Editing a nanobody against ribosomal protein bS6

The surface covered by this nanobody lay mostly on the beta strands of small ribosomal subunit protein bS6, from a Nitrospirota bacterium, and extended onto neighbouring loops. It offered a mixture of aliphatic, aromatic and charged side chains.

Target sequence: MPQDYETLYIIKADLPDEDIDKEIESITKLVEPEEGASIIELNKWGKKRLAYSIKKQRYGFYVLLRFTAGSDVPGKLTRHFRFNENILKGIVVIYDHAAGREIEVVEKKPVTPAPAEESKSADTSNNEA

Starting nanobody: QVQLQESGGGLVQPGGSLRLSCAASGDVSQILIQGWYRQSPGKQRELVATIYFDGSTRHVYSVKGRFTISRENAKNAWYLQMNSLKPEDTGVYYCHAILGGLLQSWGQGTQVTVSS

Folding the sequences together gives this model.
Amino acid sequence: MPQDYETLYIIKADLPDEDIDKEIESITKLVEPEEGASIIELNKWGKKRLAYSIKKQRYGFYVLLRFTAGSDVPGKLTRHFRFNENILKGIVVIYDHAAGREIEVVEKKPVTPAPAEESKSADTSNNEA
Amino acid sequence: QVQLQESGGGLVQPGGSLRLSCAASGDVSQILIQGWYRQSPGKQRELVATIYFDGSTRHVYSVKGRFTISRENAKNAWYLQMNSLKPEDTGVYYCHAILGGLLQSWGQGTQVTVSS
């Protein structure tokens, strides 16, 4: 009985881009371990200032991942976030209203994500600790 | 530190409309996700609607087509337009924010009562 989930997680921003991509790939494979799982949407929000220091970091690389998986996956994700030194923080929640999914998802693709404001220049915080 | 304050709740007849407002103050540049939750008597707090950093929105099925979340970044405010209100929409509505580092902030709540 799969459900839809959403996870938002933060990777150390001082890693090389290749290592950030490896972390994203690892988490994606963790939620997609077998044939029944699927990715709904993966959004790299990029580097952003943290509201407070985490592991001596002031910036983090934010990723939003929505996926369909079995009910054991949130626990696996939580353990991965807890024990992975490269993950600053992460949360997993049920992505409500899979009921619309059950009514029949004849829609071909999720809505196009992409407003062009992914550049960080517009969102620079001036008041972080 | 982000402080949130709701306004706009009240008593309204079935079929009526209300617009809730959330004003944010403090380190508002750290807000990544804005939302509204509600709590009906005897029930757990439930999500109503969310706006994410990238501008995408999500509404729970029970309010889709009737409620619309929106925001004004210049005012550090977001809103819930509630149309075609039903008695089952009665509850305390809370604005909610997720900040950098995934810290959460909640408002104190505003009562919405839909009754004839």

Residues are numbered sequentially along each chain, not by an antibody scheme. All structures and binding changes described here were predicted by computation, and none was measured.

The first candidate changed the binder's Phe53 to His in CDR2 and Gly100 to Val in CDR3. The starting design had no reliable pose, so the old residues had no assignable contacts. Predicted affinity increased greatly, and this became the running best. His53 lay against target Thr124 and Val100 against target Ala51. Valine may have stiffened the loop while adding nonpolar surface, but neither edit could be credited alone.

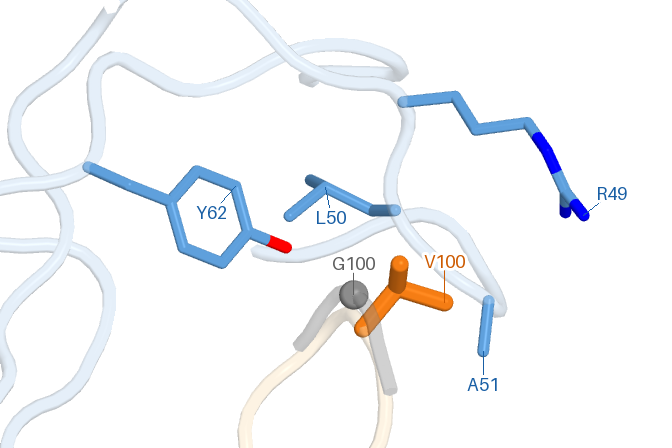
Gly100 to Val, with the old residue gray, the new one orange, and target Arg49, Leu50, Ala51 and Tyr62 blue. Throughout, dashed lines are the polar contacts of just the one model drawn; the text follows the consensus of the predictions, so the two can differ.

Next, binder Tyr52 to Leu was paired with Ile98 to Tyr. The tyrosine had hydrogen-bonded to target Glu6 and Tyr95 and touched Leu64, while the isoleucine had rested on target Ile91. The pair was expected to hurt badly, and no dependable pose remained. Lost hydrogen bonds or crowding by the new ring could each have been responsible.

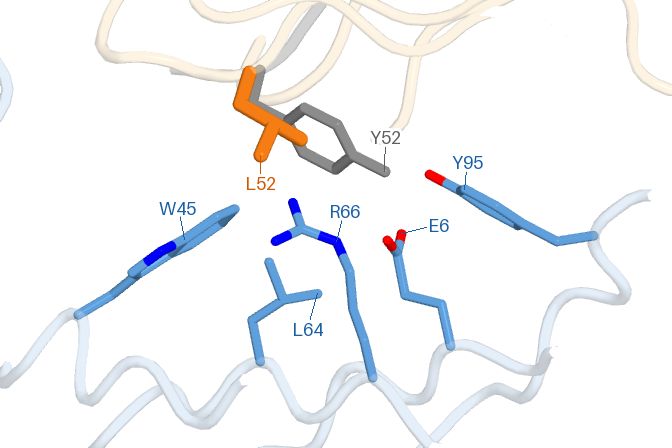
Tyr52 to Leu, overlaid on the earlier pose near target Glu6, Leu64 and Tyr95.

Gly101 to Glu added a side chain where the binder's backbone had hydrogen-bonded to target Tyr62 and Lys89. Predicted affinity stayed about the same, and the edit was not kept. In a shifted pose, glutamate touched target Ala51 and Tyr52 and bonded to the latter's backbone, but the bond to Tyr62 disappeared. Gains and losses may have cancelled.

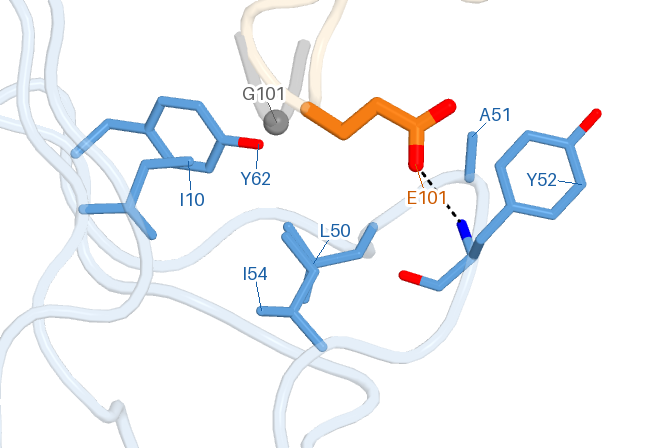
Gly101 to Glu beside target Ala51, Tyr52 and Tyr62.

Another candidate combined Leu32 to Ala in CDR1 with Ile98 to Arg. The leucine had packed against target Trp45, Lys48 and Tyr62, and the isoleucine against target Ile91. A large decrease in predicted affinity followed, and the binder could not be placed reliably. Both edits plausibly weakened hydrophobic packing, one by shrinking a side chain and the other by introducing charge.

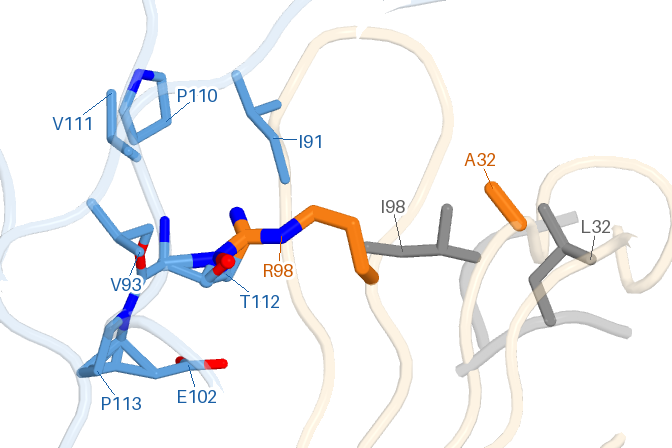
Ile98 to Arg and Leu32 to Ala, with target Ile91, Val93 and Glu102.

Binder Tyr52 to Ile, made alone, removed the hydrogen-bonding partner of target Glu6 and Tyr95. Predicted affinity decreased sharply, with no trustworthy pose. This suggested that the position needed reach and a polar tip, both of which isoleucine lacks.

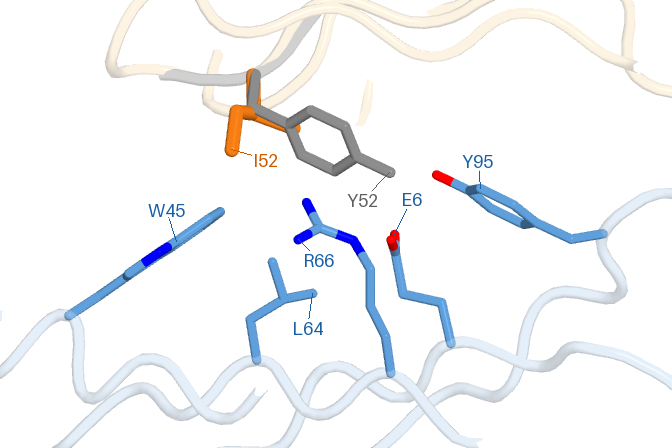
Tyr52 to Ile, overlaid on the earlier pose near target Glu6, Trp45 and Tyr95.

Arg58 to Met replaced a CDR2 residue that had lain against target Tyr95 and Arg66, close to the latter's positive charge. The edit was expected to hurt greatly, and the pose became uncertain. Relief of charge repulsion would have suggested the opposite, so arginine's polar head probably contributed something these contacts did not reveal.

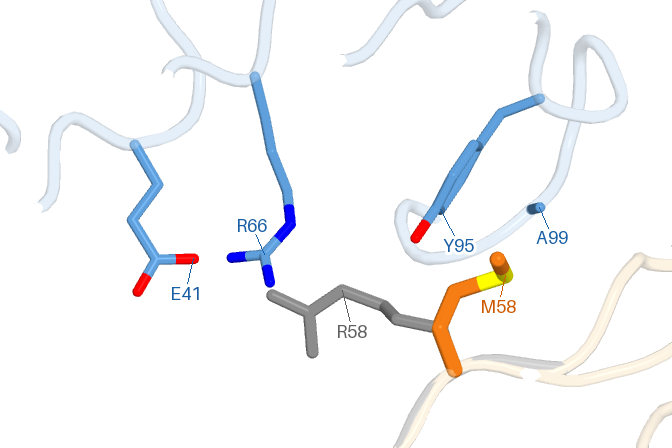
Arg58 to Met, overlaid on the earlier pose near target Glu41, Arg66 and Tyr95.

Gly101 to Asn returned to the glycine whose backbone had bonded to target Tyr62 and Lys89. Predicted affinity increased, making this the running best. The pose shifted, and asparagine nestled against target Leu50, Ala51 and Tyr52, hydrogen-bonding to the backbones of Ala51 and Tyr52. The bond to target Lys89 persisted, and binder Val100 took over the one to Tyr62. An amide can both donate and accept hydrogen bonds, which probably suited this loop better than glutamate's carboxylate had.

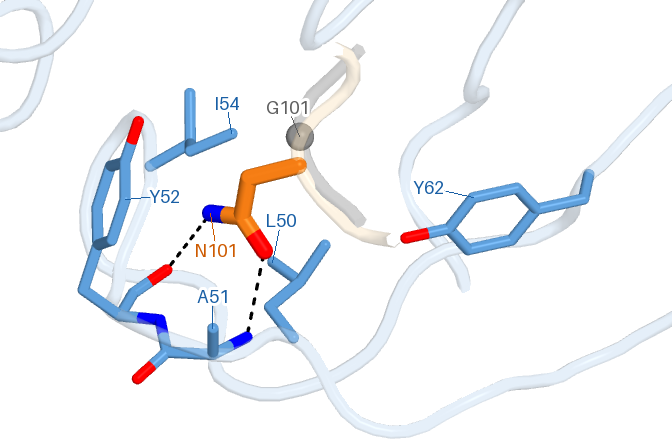
Gly101 to Asn in the new pose, beside target Leu50, Ala51 and Tyr52.

Leu32 to Tyr came together with Val100 to Arg. The leucine had touched target Trp45, Lys48 and Tyr62, and the valine's side chain had met target Ala51. Predicted affinity decreased steeply. The new residues kept most of those contacts, but the binder moved, and its Asn101 lost contact with target Leu50 and the bond to Ala51. One or both larger side chains may have pushed CDR3 out of position.

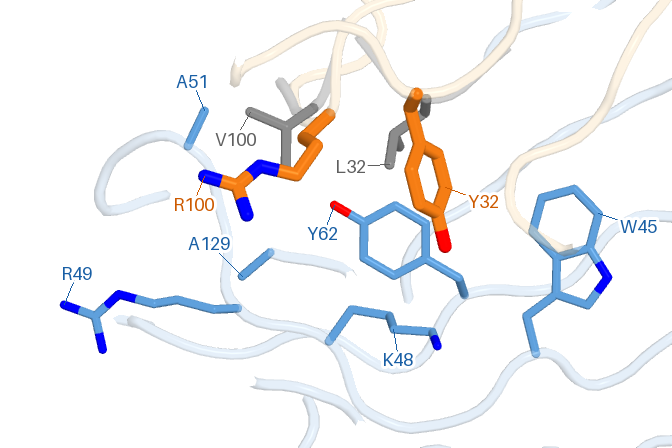
Val100 to Arg and Leu32 to Tyr in the new pose, with target Trp45, Ala51 and Tyr62.

The following candidate changed binder Gln34 to Met and Tyr52 to Arg. The glutamine had no persistent target contact, while the tyrosine by then bonded to target Glu6 and touched Trp45 and Leu64. The pair was expected to help, and both edits were carried forward. In an adjusted pose, Arg52 formed salt bridges with target Glu6 and Glu41 and still touched Leu64, whereas Met34 found no lasting partner. Charge pairing was the likely benefit, although a contribution from methionine could not be excluded.

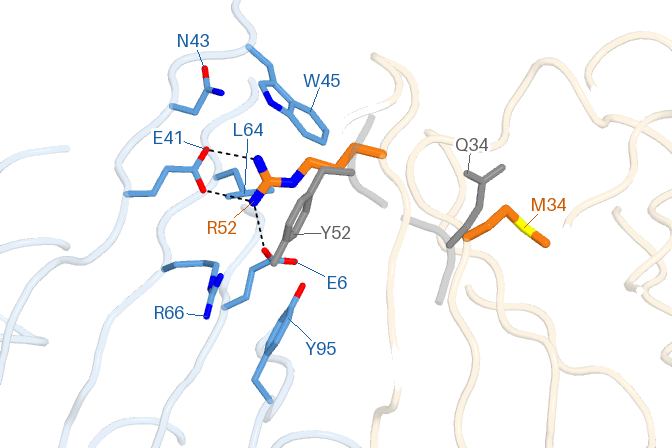
Tyr52 to Arg and Gln34 to Met, with target Glu6, Glu41 and Leu64.

Leu103 to Asp altered a CDR3 residue that had leaned on target Tyr52. Predicted affinity increased, and the edit joined the running best. With a shift in pose, aspartate hydrogen-bonded to that tyrosine and formed a salt bridge with target Lys89. A carboxylate apparently made better use of these polar neighbours than leucine could.

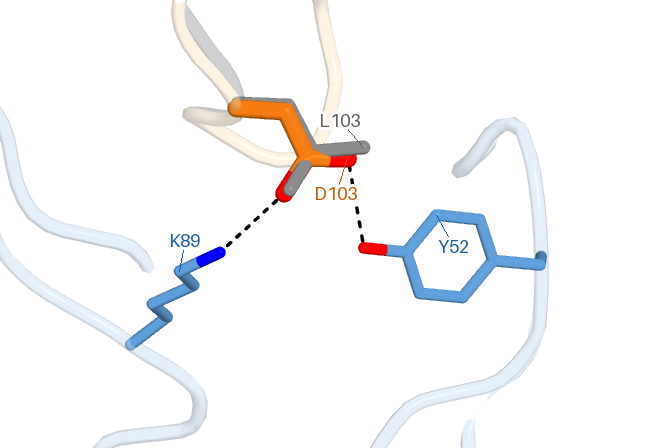
Leu103 to Asp in the new pose, with target Tyr52 and Lys89.

His53 to Phe restored the binder's starting residue where histidine no longer held any steady contact. Predicted affinity was essentially unchanged, so histidine stayed. The phenyl ring reached target Trp45 and Lys48 as the pose shifted, but this packing seemed to bring no net benefit.

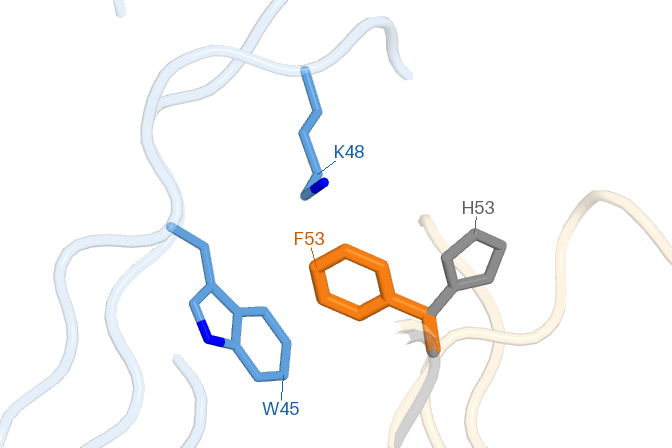
His53 to Phe in the new pose, near target Trp45 and Lys48.

Arg52 to Lys exchanged the binder residue that had paired with target Glu6 and Glu41. The edit was expected to make little difference, and arginine was retained. Lysine kept the salt bridge to target Glu6 and the packing on Trp45 and Leu64, which suggested that its missing bridge to Glu41 was dispensable.

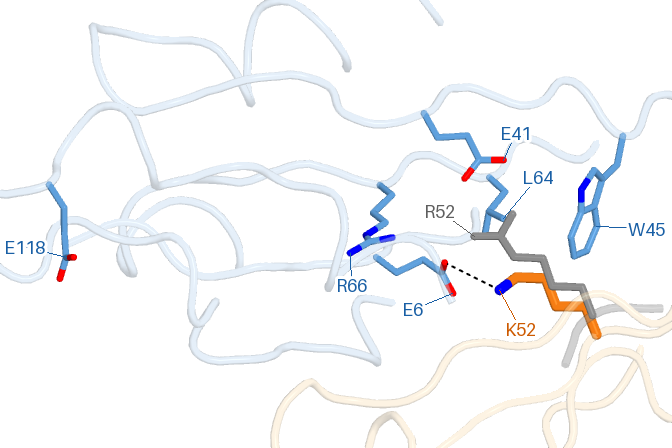
Arg52 to Lys among target Glu6, Glu41, Trp45 and Leu64.

His53 to Phe was then combined with Val100 to Gln. The histidine had lacked a steady partner, while the valine had packed against target Ala51 and Tyr62. Predicted affinity decreased. Phe53 again met target Trp45 and Lys48, but glutamine kept only the backbone bond to Tyr62, and binder Asn101 lost its hold on target Leu50 and Ala51. Since Phe53 alone had been neutral, glutamine was the probable cause, perhaps because compact valine helped seat the loop.

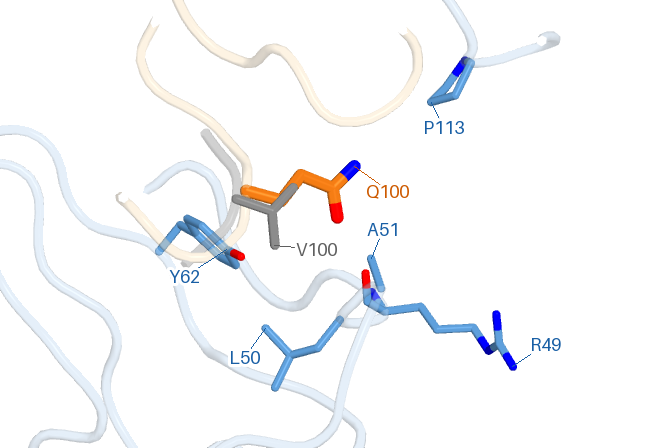
Val100 to Gln in the new pose, near target Leu50, Ala51 and Tyr62.

Asn101 to Ile replaced the binder amide that had bonded to the backbones of target Ala51 and Tyr52. This was expected to hurt severely. Isoleucine still touched target Ala51, Tyr52 and Ile54, but its side chain could form no hydrogen bonds. Packing of similar bulk was apparently no substitute.

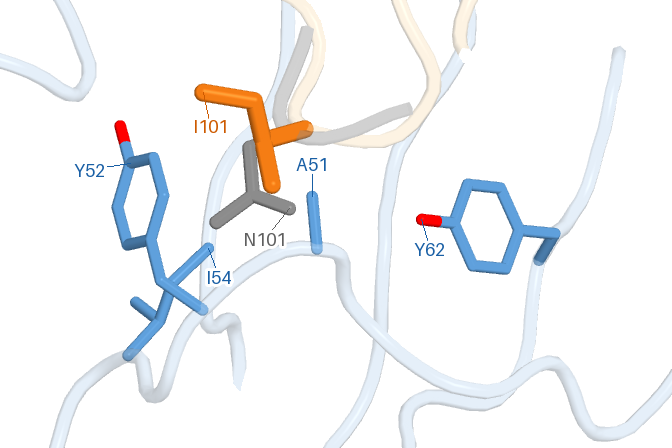
Asn101 to Ile in the new pose, beside target Ala51, Tyr52 and Ile54.

Ile98 to Trp and Leu102 to Lys were made together in CDR3. Both old residues had touched target Ile91, and the leucine had also covered target Leu8, Ile10, Lys89 and Gly90. Predicted affinity decreased greatly, and no credible pose emerged. Burying a charge on this largely nonpolar patch was probably costly, though tryptophan's bulk may also have interfered.

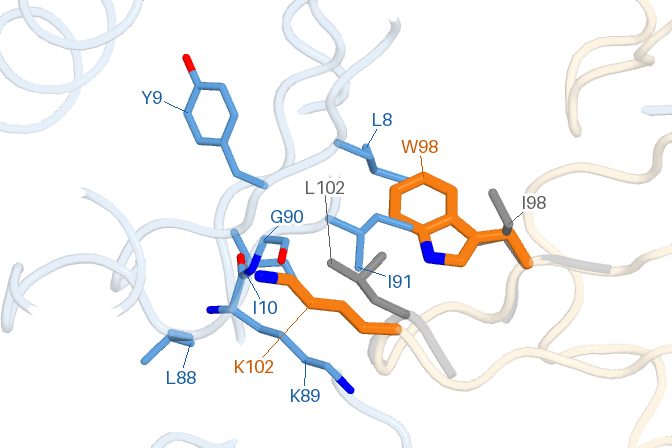
Leu102 to Lys and Ile98 to Trp, overlaid on the earlier pose near target Leu8, Ile10 and Ile91.

Binder Arg52 to Ile changed the side chain that had bridged target Glu6 and Glu41 and lain across Trp45 and Leu64. The result was a decrease in predicted affinity. Isoleucine reached only target Trp45. As when it replaced tyrosine here, the likely problem was leaving target Glu6 without this polar partner.

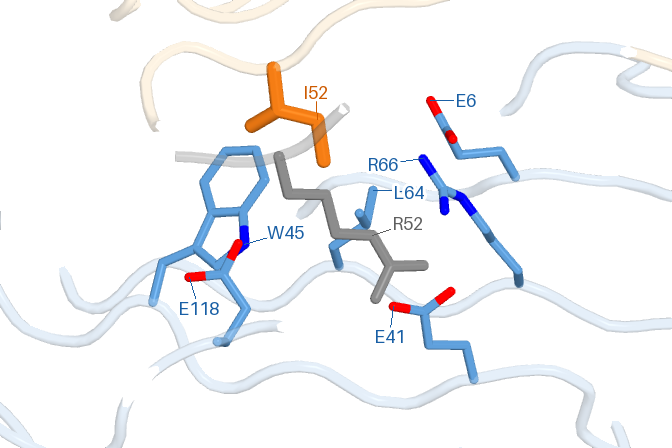
Arg52 to Ile among target Glu6, Glu41, Trp45 and Leu64.

Asn101 to Gly restored the binder's original residue where asparagine had engaged target Leu50, Ala51, Tyr52 and Ile54. Predicted affinity decreased by a wide margin. Glycine held only the backbone bond to target Lys89, supporting the inference that the asparagine side chain fastened CDR3 to the target loop.

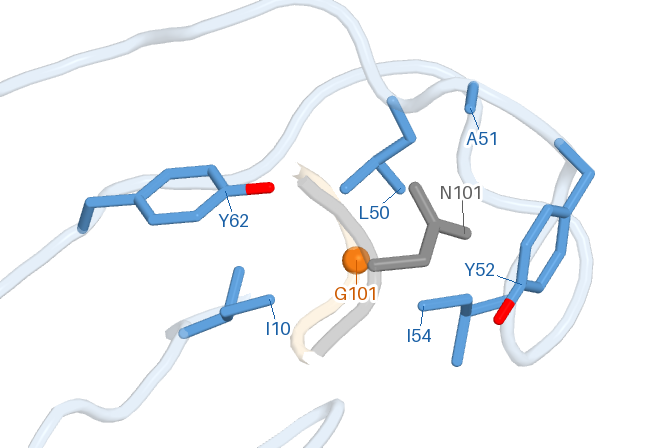
Asn101 to Gly beside target Leu50, Ala51, Tyr52 and Ile54.

Leu32 to Gln was paired with Leu102 to Phe. The former leucine had rested on target Trp45 and Tyr62, and the latter on the patch around target Leu8, Ile10 and Ile91. Together the edits were expected to hurt greatly. The binder adopted a different pose, with glutamine lacking stable contacts and phenylalanine still on the patch, gaining target Tyr62 but losing Lys89 and Gly90. Either polarity at position 32 or bulk at 102 could have displaced it.

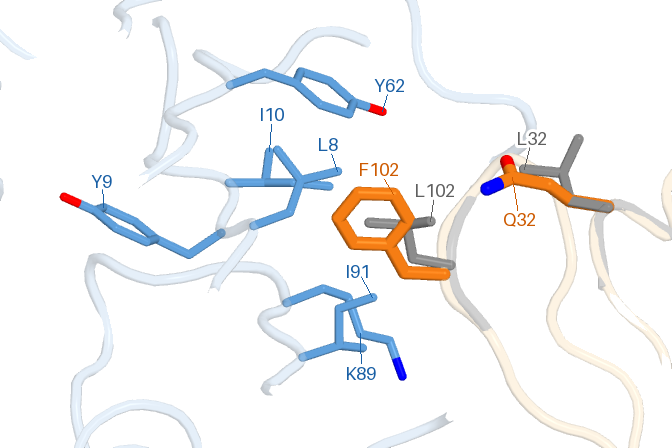
Leu102 to Phe and Leu32 to Gln in the new pose, with target Leu8, Ile10, Tyr62 and Ile91.

The best design overall was therefore the candidate that introduced Leu103 to Asp. It also carried Gln34 to Met, Tyr52 to Arg, Phe53 to His, Gly100 to Val and Gly101 to Asn. Its interface was modelled with confidence, and its predicted affinity was far above that of the start.

Final nanobody: QVQLQESGGGLVQPGGSLRLSCAASGDVSQILIMGWYRQSPGKQRELVATIRHDGSTRHVYSVKGRFTISRENAKNAWYLQMNSLKPEDTGVYYCHAILVNLDQSWGQGTQVTVSS

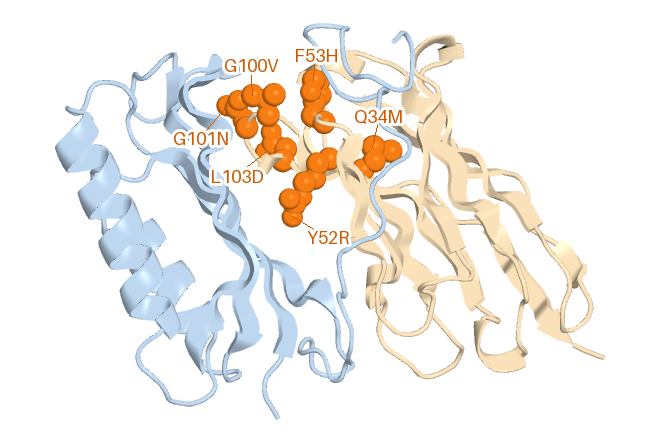
The whole final complex, with the target pale blue, the binder pale orange and side chains that differ from the start as orange spheres.

Against this target, the predictions favored a CDR3 that combined nonpolar packing with well-placed polar groups. Binder Ile98 and Leu102 supplied aliphatic surface for the strands around target Ile91, and compact Val100 fitted against target Ala51 and Tyr62. Position 101 did best with an amide that bonded to the target loop's backbone, and position 103 with an acid facing target Tyr52 and Lys89.

Elsewhere, they favored leucine at binder position 32 against target Trp45 and Tyr62, and a long, positively charged side chain at 52 reaching target Glu6. They also favored keeping binder Arg58, which formed a salt bridge with target Glu41 in the final model, while position 53 accepted histidine or phenylalanine. They disfavored aliphatic replacements at binder positions 52, 58 and 101, and glycine at 101. Larger or more polar replacements for Leu32, Ile98, Val100 and Leu102 also fared poorly, although that evidence came from paired edits.